# Antibody substitutions at a helical surface of a DUF4911 protein

An arginine stood out among the mostly hydrophobic and acidic residues of the site where an antibody Fv met its target, a DUF4911 domain-containing protein from a Nitrospinota bacterium. All structures and outcomes described here were computed predictions, untested by experiment.

Target sequence: MSLAHKPASTRAQRILLRCAPSVIADVHAIVEACDNVAVVRTLDPEQSVVEIIATPDTFADALGLAQSLERILGAEILHPRPGAASGN

Starting Fv: VH: QVHLVQSGAEVKKPGASVKVSCKASGYTFTDYLLHWVRQAPGQRLEWMGWILPGFGKPRYSQKFQDRVTITRDTSASTAYMELSSLRSEDTAVYYCALRTNKKSPYYFDIWGQGTMVTVSS VL: DIVMTQSPDSLAVSLGERATINCKSSQNRYYSKYTKDRLAWYQQKPGQPPKLLFYWASTRASGVPDRFSGSGSGTDFTLTISSLQAEDVAVYYCHQDPLSSSTFGGGTKVEIK

In silico complex, binder last:
Amino acid sequence: MSLAHKPASTRAQRILLRCAPSVIADVHAIVEACDNVAVVRTLDPEQSVVEIIATPDTFADALGLAQSLERILGAEILHPRPGAASGN
Amino acid sequence: QVHLVQSGAEVKKPGASVKVSCKASGYTFTDYLLHWVRQAPGQRLEWMGWILPGFGKPRYSQKFQDRVTITRDTSASTAYMELSSLRSEDTAVYYCALRTNKKSPYYFDIWGQGTMVTVSS
Amino acid sequence: DIVMTQSPDSLAVSLGERATINCKSSQNRYYSKYTKDRLAWYQQKPGQPPKLLFYWASTRASGVPDRFSGSGSGTDFTLTISSLQAEDVAVYYCHQDPLSSSTFGGGTKVEIK
Repeated sequence: MSLAHKPASTRAQRILLRCAPSVIADVHAIVEACDNVAVVRTLDPEQSVVEIIATPDTFADALGLAQSLERILGAEILHPRPGAASGN
Repeated sequence: QVHLVQSGAEVKKPGASVKVSCKASGYTFTDYLLHWVRQAPGQRLEWMGWILPGFGKPRYSQKFQDRVTITRDTSASTAYMELSSLRSEDTAVYYCALRTNKKSPYYFDIWGQGTMVTVSS
Repeated sequence: DIVMTQSPDSLAVSLGERATINCKSSQNRYYSKYTKDRLAWYQQKPGQPPKLLFYWASTRASGVPDRFSGSGSGTDFTLTISSLQAEDVAVYYCHQDPLSSSTFGGGTKVEIK
């Protein structure tokens, strides 16, 4: 158990992922198989956006999982935007 | 080029366990789902489950979930499938198969050579 | 669970003649307008692993001869060999692959009459 009882730093953080409607169920299946990394919900099946919700302690793992979903399912991370923080 | 190389044939008695290995090369092992599929003689292919090796968490078919364990060793780029409480109907060829991430990657385009497991009393 | 039903179970066809293999999915298409896109066909010869022929129902995999074609939509799909060759003797499987319940058809054995 981390020091996760902090106010703002322990709040849920989100990753927005665009994917074809045809793979939404697969996104859920993969995220749910990775216990204790994140929670997933579909914001709107017709908007083709899912939300992956993690804690600050699990966010790096959740982002790695989202990047895997880009490779596996052709998804696109909308938030946080890739490369913006690195300046490369 | 992508290769999946499986361990050799096994002969087991009922009630035993078998662990089949699948060594991967030619791609980033941690980034792709690896599936296990079996085929009993004269029968259809049966999907057993998959693993995402980077996270180490498998997903099992409902039929096999009580007896199958899928694991991996990332340092060896190797996945494993262990089936316990073997019965004669578990006699089959066991395959590992790769699902690649191309623009709609819903197919197994890379297969291991297969591992024959014979369960006999 | 999705049930994949193939017909016929076996098929004997003369060299150079047409072979037609059917696959039917039990999945309700109301919420899933893309089953056609997630249907694959495999060829399996004795002692070998399956070989991918088609994905997205009708998209040809690399190296698959032009005499093979995949078609269909919704719940009904067809694999056709327009002019059977000796090397086409095999069992053919359809495959629908939701990650939570990947399933194969029962197979169709194609033989030379």

HC and LC denote the antibody's heavy and light chains, each numbered sequentially. In the starting model, HC L33, W50, L52 and F55 covered a largely hydrophobic patch that included target I30, A33, L65 and I72. Salt bridges joined HC D31 to target R71, HC K57 to target D35, and LC R38 to target D26. Each candidate was made from the current lead, initially this Fv, and compared with it.

## CDR-L3 and the heavy-chain lysines

The first candidate, LC L99->S, replaced a CDR-L3 leucine that lay against target D26 and I30 and hydrogen-bonded to D26 through its backbone. It was predicted to bind more weakly. The complex could not be modelled reliably, but serine was probably too small and polar to cover I30.

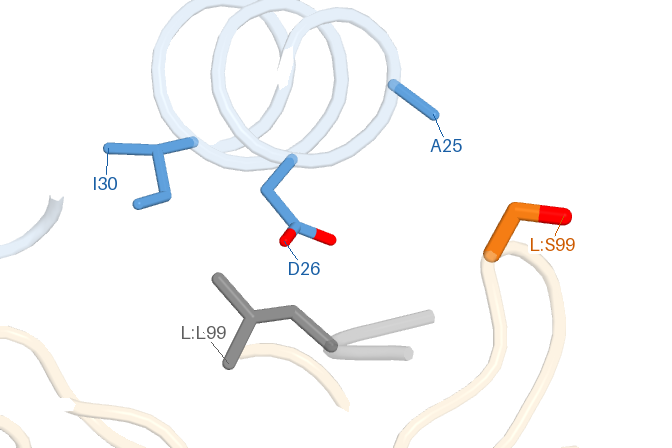
LC L99->S, overlaid on the earlier pose, with the old side chain in gray, the new one in orange and target A25, D26 and I30 in blue. Only one of the repeated predictions is pictured each time, with dashes for its possible hydrogen bonds; the description keeps to bonds found in a majority of the models.

HC K102->D reversed the charge of a CDR-H3 lysine that only grazed target R71. The predicted effect was negative, and no dependable binding geometry emerged. An aspartate might have been expected to pair with the arginine, so the contacts did not explain this result.

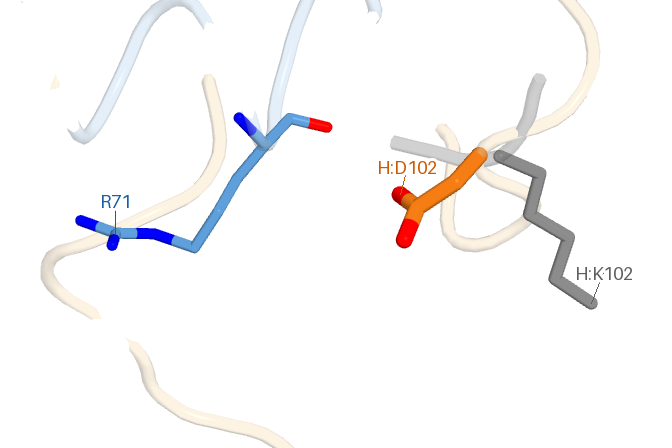
HC K102->D beside target R71, overlaid on the earlier pose.

LC L99->K put a lysine in place of the leucine touching target D26 and I30. This was predicted to impair binding and left the antibody's placement uncertain. Although lysine could in principle pair with D26, this result and the serine result suggested that nonpolar contact with I30 mattered more.

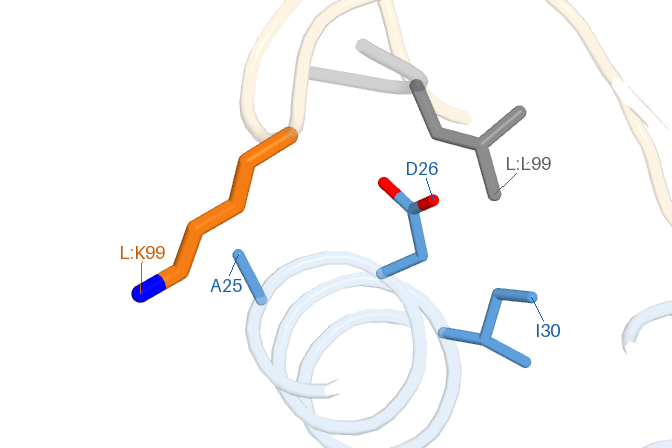
LC L99->K with target A25, D26 and I30, overlaid on the earlier pose.

HC K57->V exchanged the CDR-H2 lysine that formed a salt bridge with target D35. The result was a predicted loss, and the starting Fv remained the current lead. New contacts could not be assigned, but valine presumably lacked the reach or charge to engage this target loop.

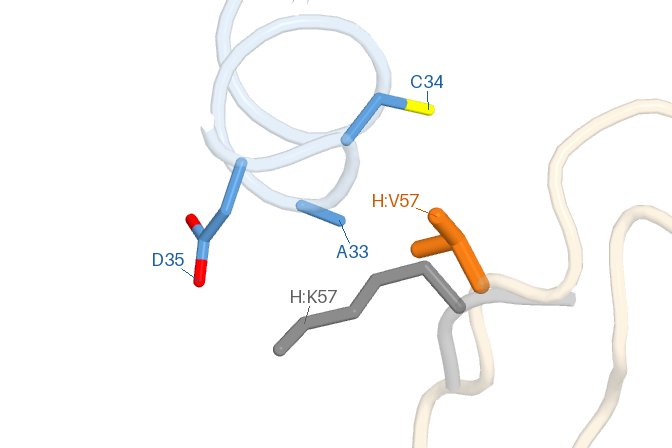
HC K57->V near target A33, C34 and D35.

## Around target I30 and I72

HC L33->Y altered a CDR-H1 leucine that rested on target I30 and I72. The candidate was predicted to bind more weakly and gave no trustworthy model of the complex. The larger, rigid tyrosine ring may have crowded the target isoleucines.

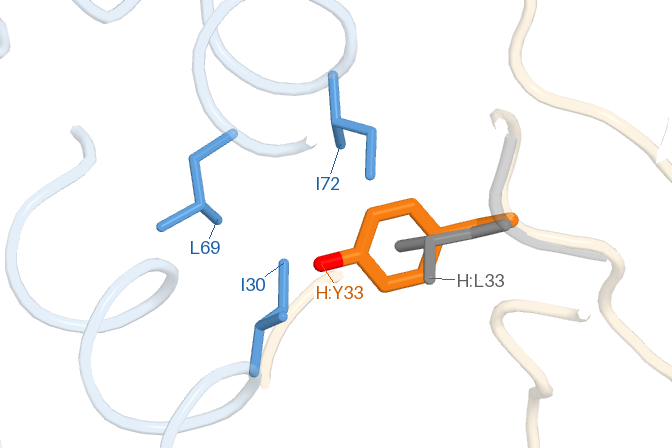
HC L33->Y with target I30, L69 and I72, overlaid on the earlier pose.

HC L33->I replaced that same leucine, against target I30 and I72, with its isomer. The candidate was predicted to bind far more tightly and became the current lead. HC I33 touched target I72, while HC L52 picked up contact with I30 and HC D31 stopped packing against R71. Moving the branch point toward the backbone without changing volume may have let the neighbouring hydrophobic side chains fit together better.

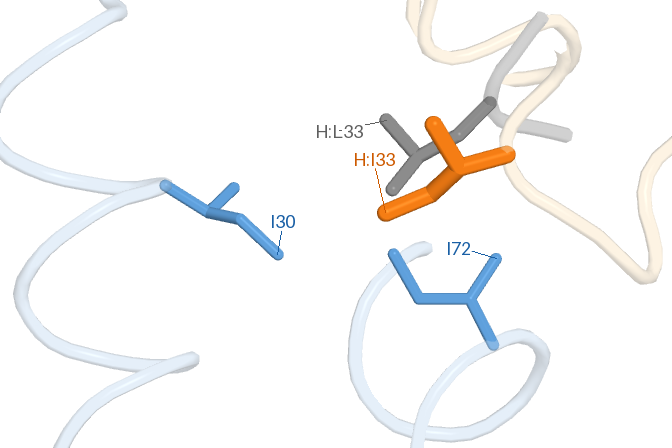
HC L33->I beside target I30 and I72.

HC K102->P removed a lysine that, in the current lead, hydrogen-bonded to the backbone of target R71 and lay along I72 and L73. A large predicted loss followed, with no reliable placement of the antibody. Proline could neither reach as far nor donate a hydrogen bond, and it may also have distorted CDR-H3.

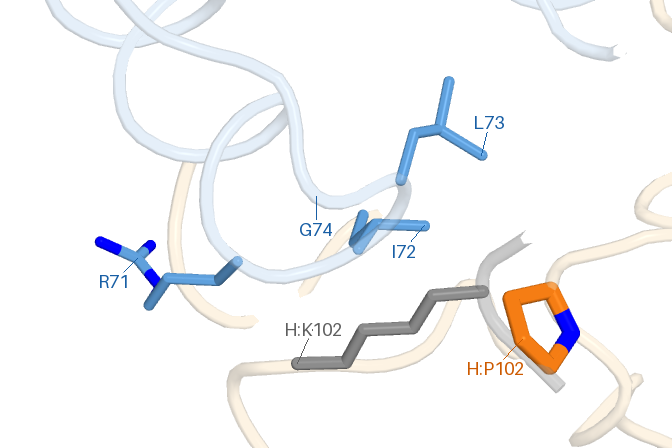
HC K102->P with target R71, I72, L73 and G74.

HC I33->V shortened the isoleucine in contact with target I72 by one carbon. It was predicted to impair binding severely, and its contacts could not be established. Since valine shares isoleucine's branching, branching alone was apparently insufficient. Taken with leucine and tyrosine, it suggested that both size and shape mattered here.

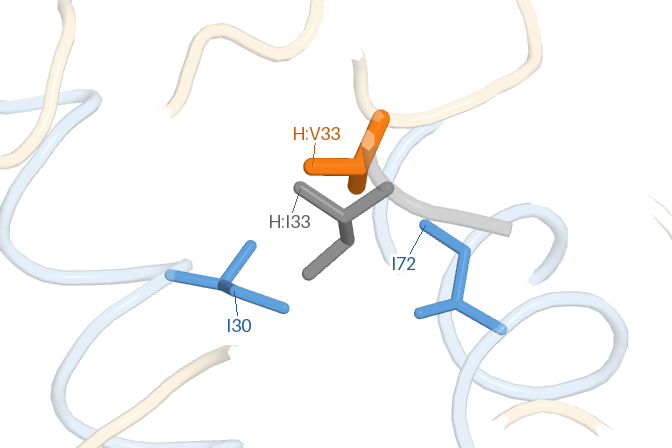
HC I33->V beside target I30 and I72.

HC L52->F introduced an aromatic ring where a CDR-H2 leucine met target I30. The modelled interface deteriorated sharply, leaving the binding geometry in doubt. As with tyrosine at HC position 33, there was probably too little room for a ring.

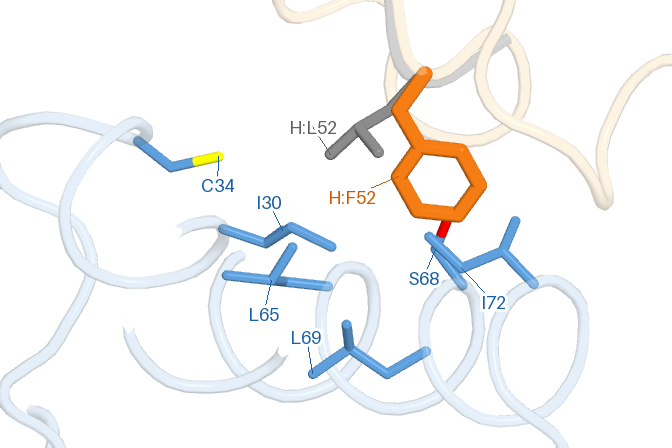
HC L52->F among target I30, C34, L65, S68, L69 and I72, overlaid on the earlier pose.

## CDR-H3 and CDR-H2

HC P105->A replaced a CDR-H3 proline that leaned on target V23. This was predicted to improve binding and was carried forward with HC I33. The alanine made no persistent target contact, but LC R38 recovered a hydrogen bond to the backbone of target S22 seen in the starting model. The benefit was probably indirect, perhaps because a less constrained loop let its neighbours settle.

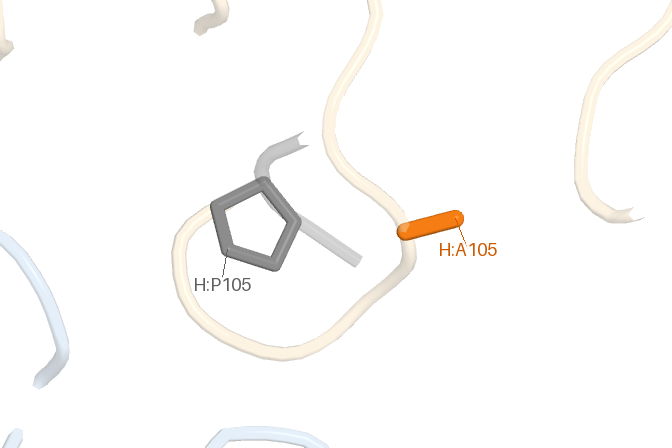
HC P105->A, with the earlier binder overlaid on the new pose and no target residue near enough to draw.

HC R59->H changed a CDR-H2 arginine that sat against target A33. The predicted effect was positive, and this candidate became the current lead. Histidine kept the same partner, so the contacts offered no clear explanation. A compact, mostly neutral ring may simply have suited the small nonpolar alanine better than a long, charged side chain.

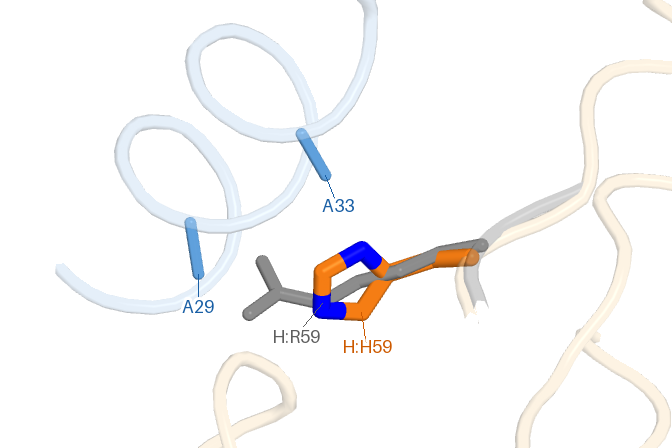
HC R59->H near target A29 and A33.

HC L52->F was then made in the background containing HC A105 and H59, where the leucine still touched target I30. The candidate was predicted to bind far more weakly and again could not be placed with confidence. The agreement between backgrounds supported the inference that space at this position was limited.

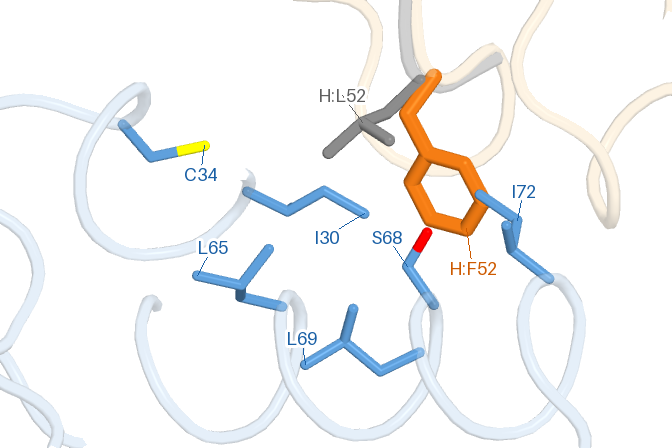
HC L52->F overlaid on the preceding lead's pose, with target I30, C34, L65, S68, L69 and I72.

HC S104->Y enlarged a CDR-H3 serine that lightly brushed target S22 and V23. The outcome was a large predicted loss. Tyrosine did rest against S22, but HC K102 no longer packed against target R71. Accommodating the ring may have displaced the loop, costing more than the new contact provided.

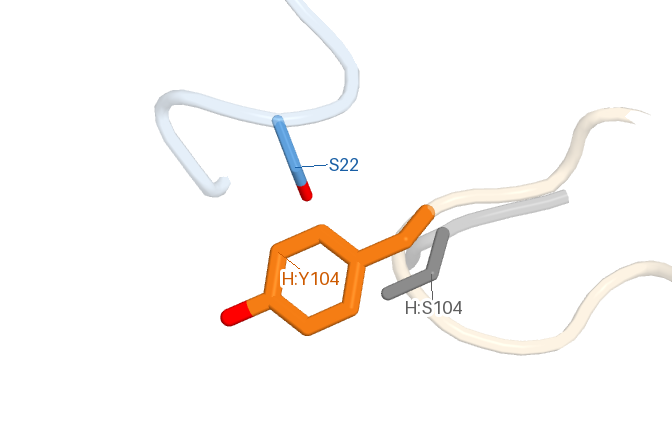
HC S104->Y beside target S22.

## Around target R71

HC K102->P was made again, with the lysine now lying against target R71, I72 and L73 and hydrogen-bonding to the R71 backbone. The predicted effect was strongly negative. Proline had no lasting contact with the target, and a new contact between LC Y34 and target S22 did not compensate. Together with the earlier proline and aspartate results, this suggested that the helix end favored a long, positively charged hydrogen-bond donor.

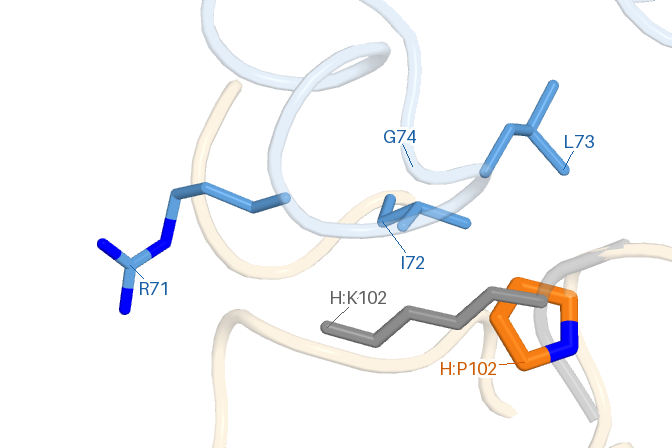
HC K102->P near target R71, I72, L73 and G74.

HC D31->E added a methylene group to the CDR-H1 aspartate that formed a salt bridge with target R71. It was predicted to bind much more weakly. Glutamate found no stable partner and the antibody shifted, losing the packing of HC K102 against target R71 and of LC Y34 against target P21. Because the charge was unchanged, the salt bridge probably depended on side-chain length.

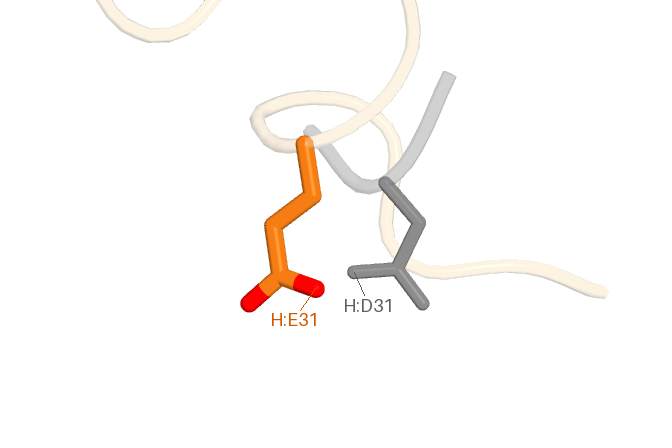
HC D31->E, with the earlier binder overlaid on the new pose and no target residue close enough to show.

## The whole interface

The best design carried HC L33->I/R59->H/P105->A with an unchanged LC, and it was predicted to bind far more tightly than the starting Fv.

Final Fv: VH: QVHLVQSGAEVKKPGASVKVSCKASGYTFTDYILHWVRQAPGQRLEWMGWILPGFGKPHYSQKFQDRVTITRDTSASTAYMELSSLRSEDTAVYYCALRTNKKSAYYFDIWGQGTMVTVSS VL: DIVMTQSPDSLAVSLGERATINCKSSQNRYYSKYTKDRLAWYQQKPGQPPKLLFYWASTRASGVPDRFSGSGSGTDFTLTISSLQAEDVAVYYCHQDPLSSSTFGGGTKVEIK

Its interface was modelled with confidence. HC I33, W50 and L52 and LC L99 converged on target I30, with HC I33 also touching I72. HC F55 covered target C34, V37, D61, G64 and L65, while HC W50 and H59 met A33. HC K57 now rested against target C34 and no longer formed its salt bridge with D35.

Among the polar contacts, HC T30, D31 and K102 engaged target R71, and both HC R99 and LC R38 formed salt bridges with target D26. LC R38 and the backbone of HC K103 hydrogen-bonded to target S22.

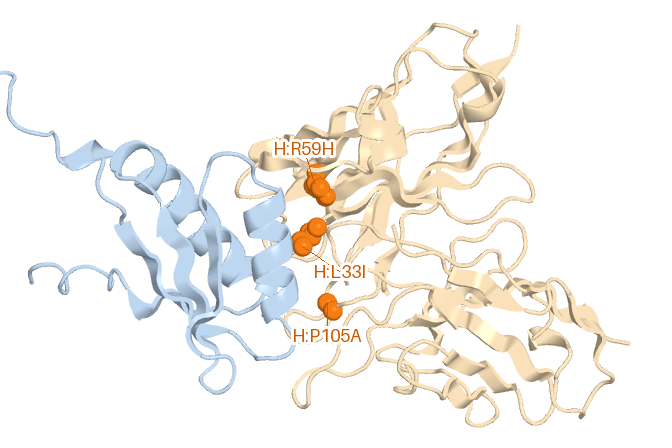
The final complex, with the target in pale blue, the binder in pale orange and side chains that differ from the start as orange spheres.

Overall, the predictions favored closely fitted aliphatic side chains over target I30 and I72: isoleucine at HC 33 and leucine at HC 52 and LC 99. Around target R71 they favored the short acid HC D31 and the long base HC K102. They also preferred lysine at HC 57, histidine at HC 59 and small residues at HC 104 and 105. The aromatic HC W50 and F55 and the arginines facing target D26 carried much of the remaining modelled interface, although they were never varied.

The predictions disfavored aromatic rings at HC 33, 52 and 104, valine at HC 33 and 57, polar residues at LC 99, and proline or aspartate at HC 102. Even a single carbon, removed from HC I33 or added to HC D31, brought a large predicted loss, so this target appeared to require the matching length and shape as much as the matching chemistry.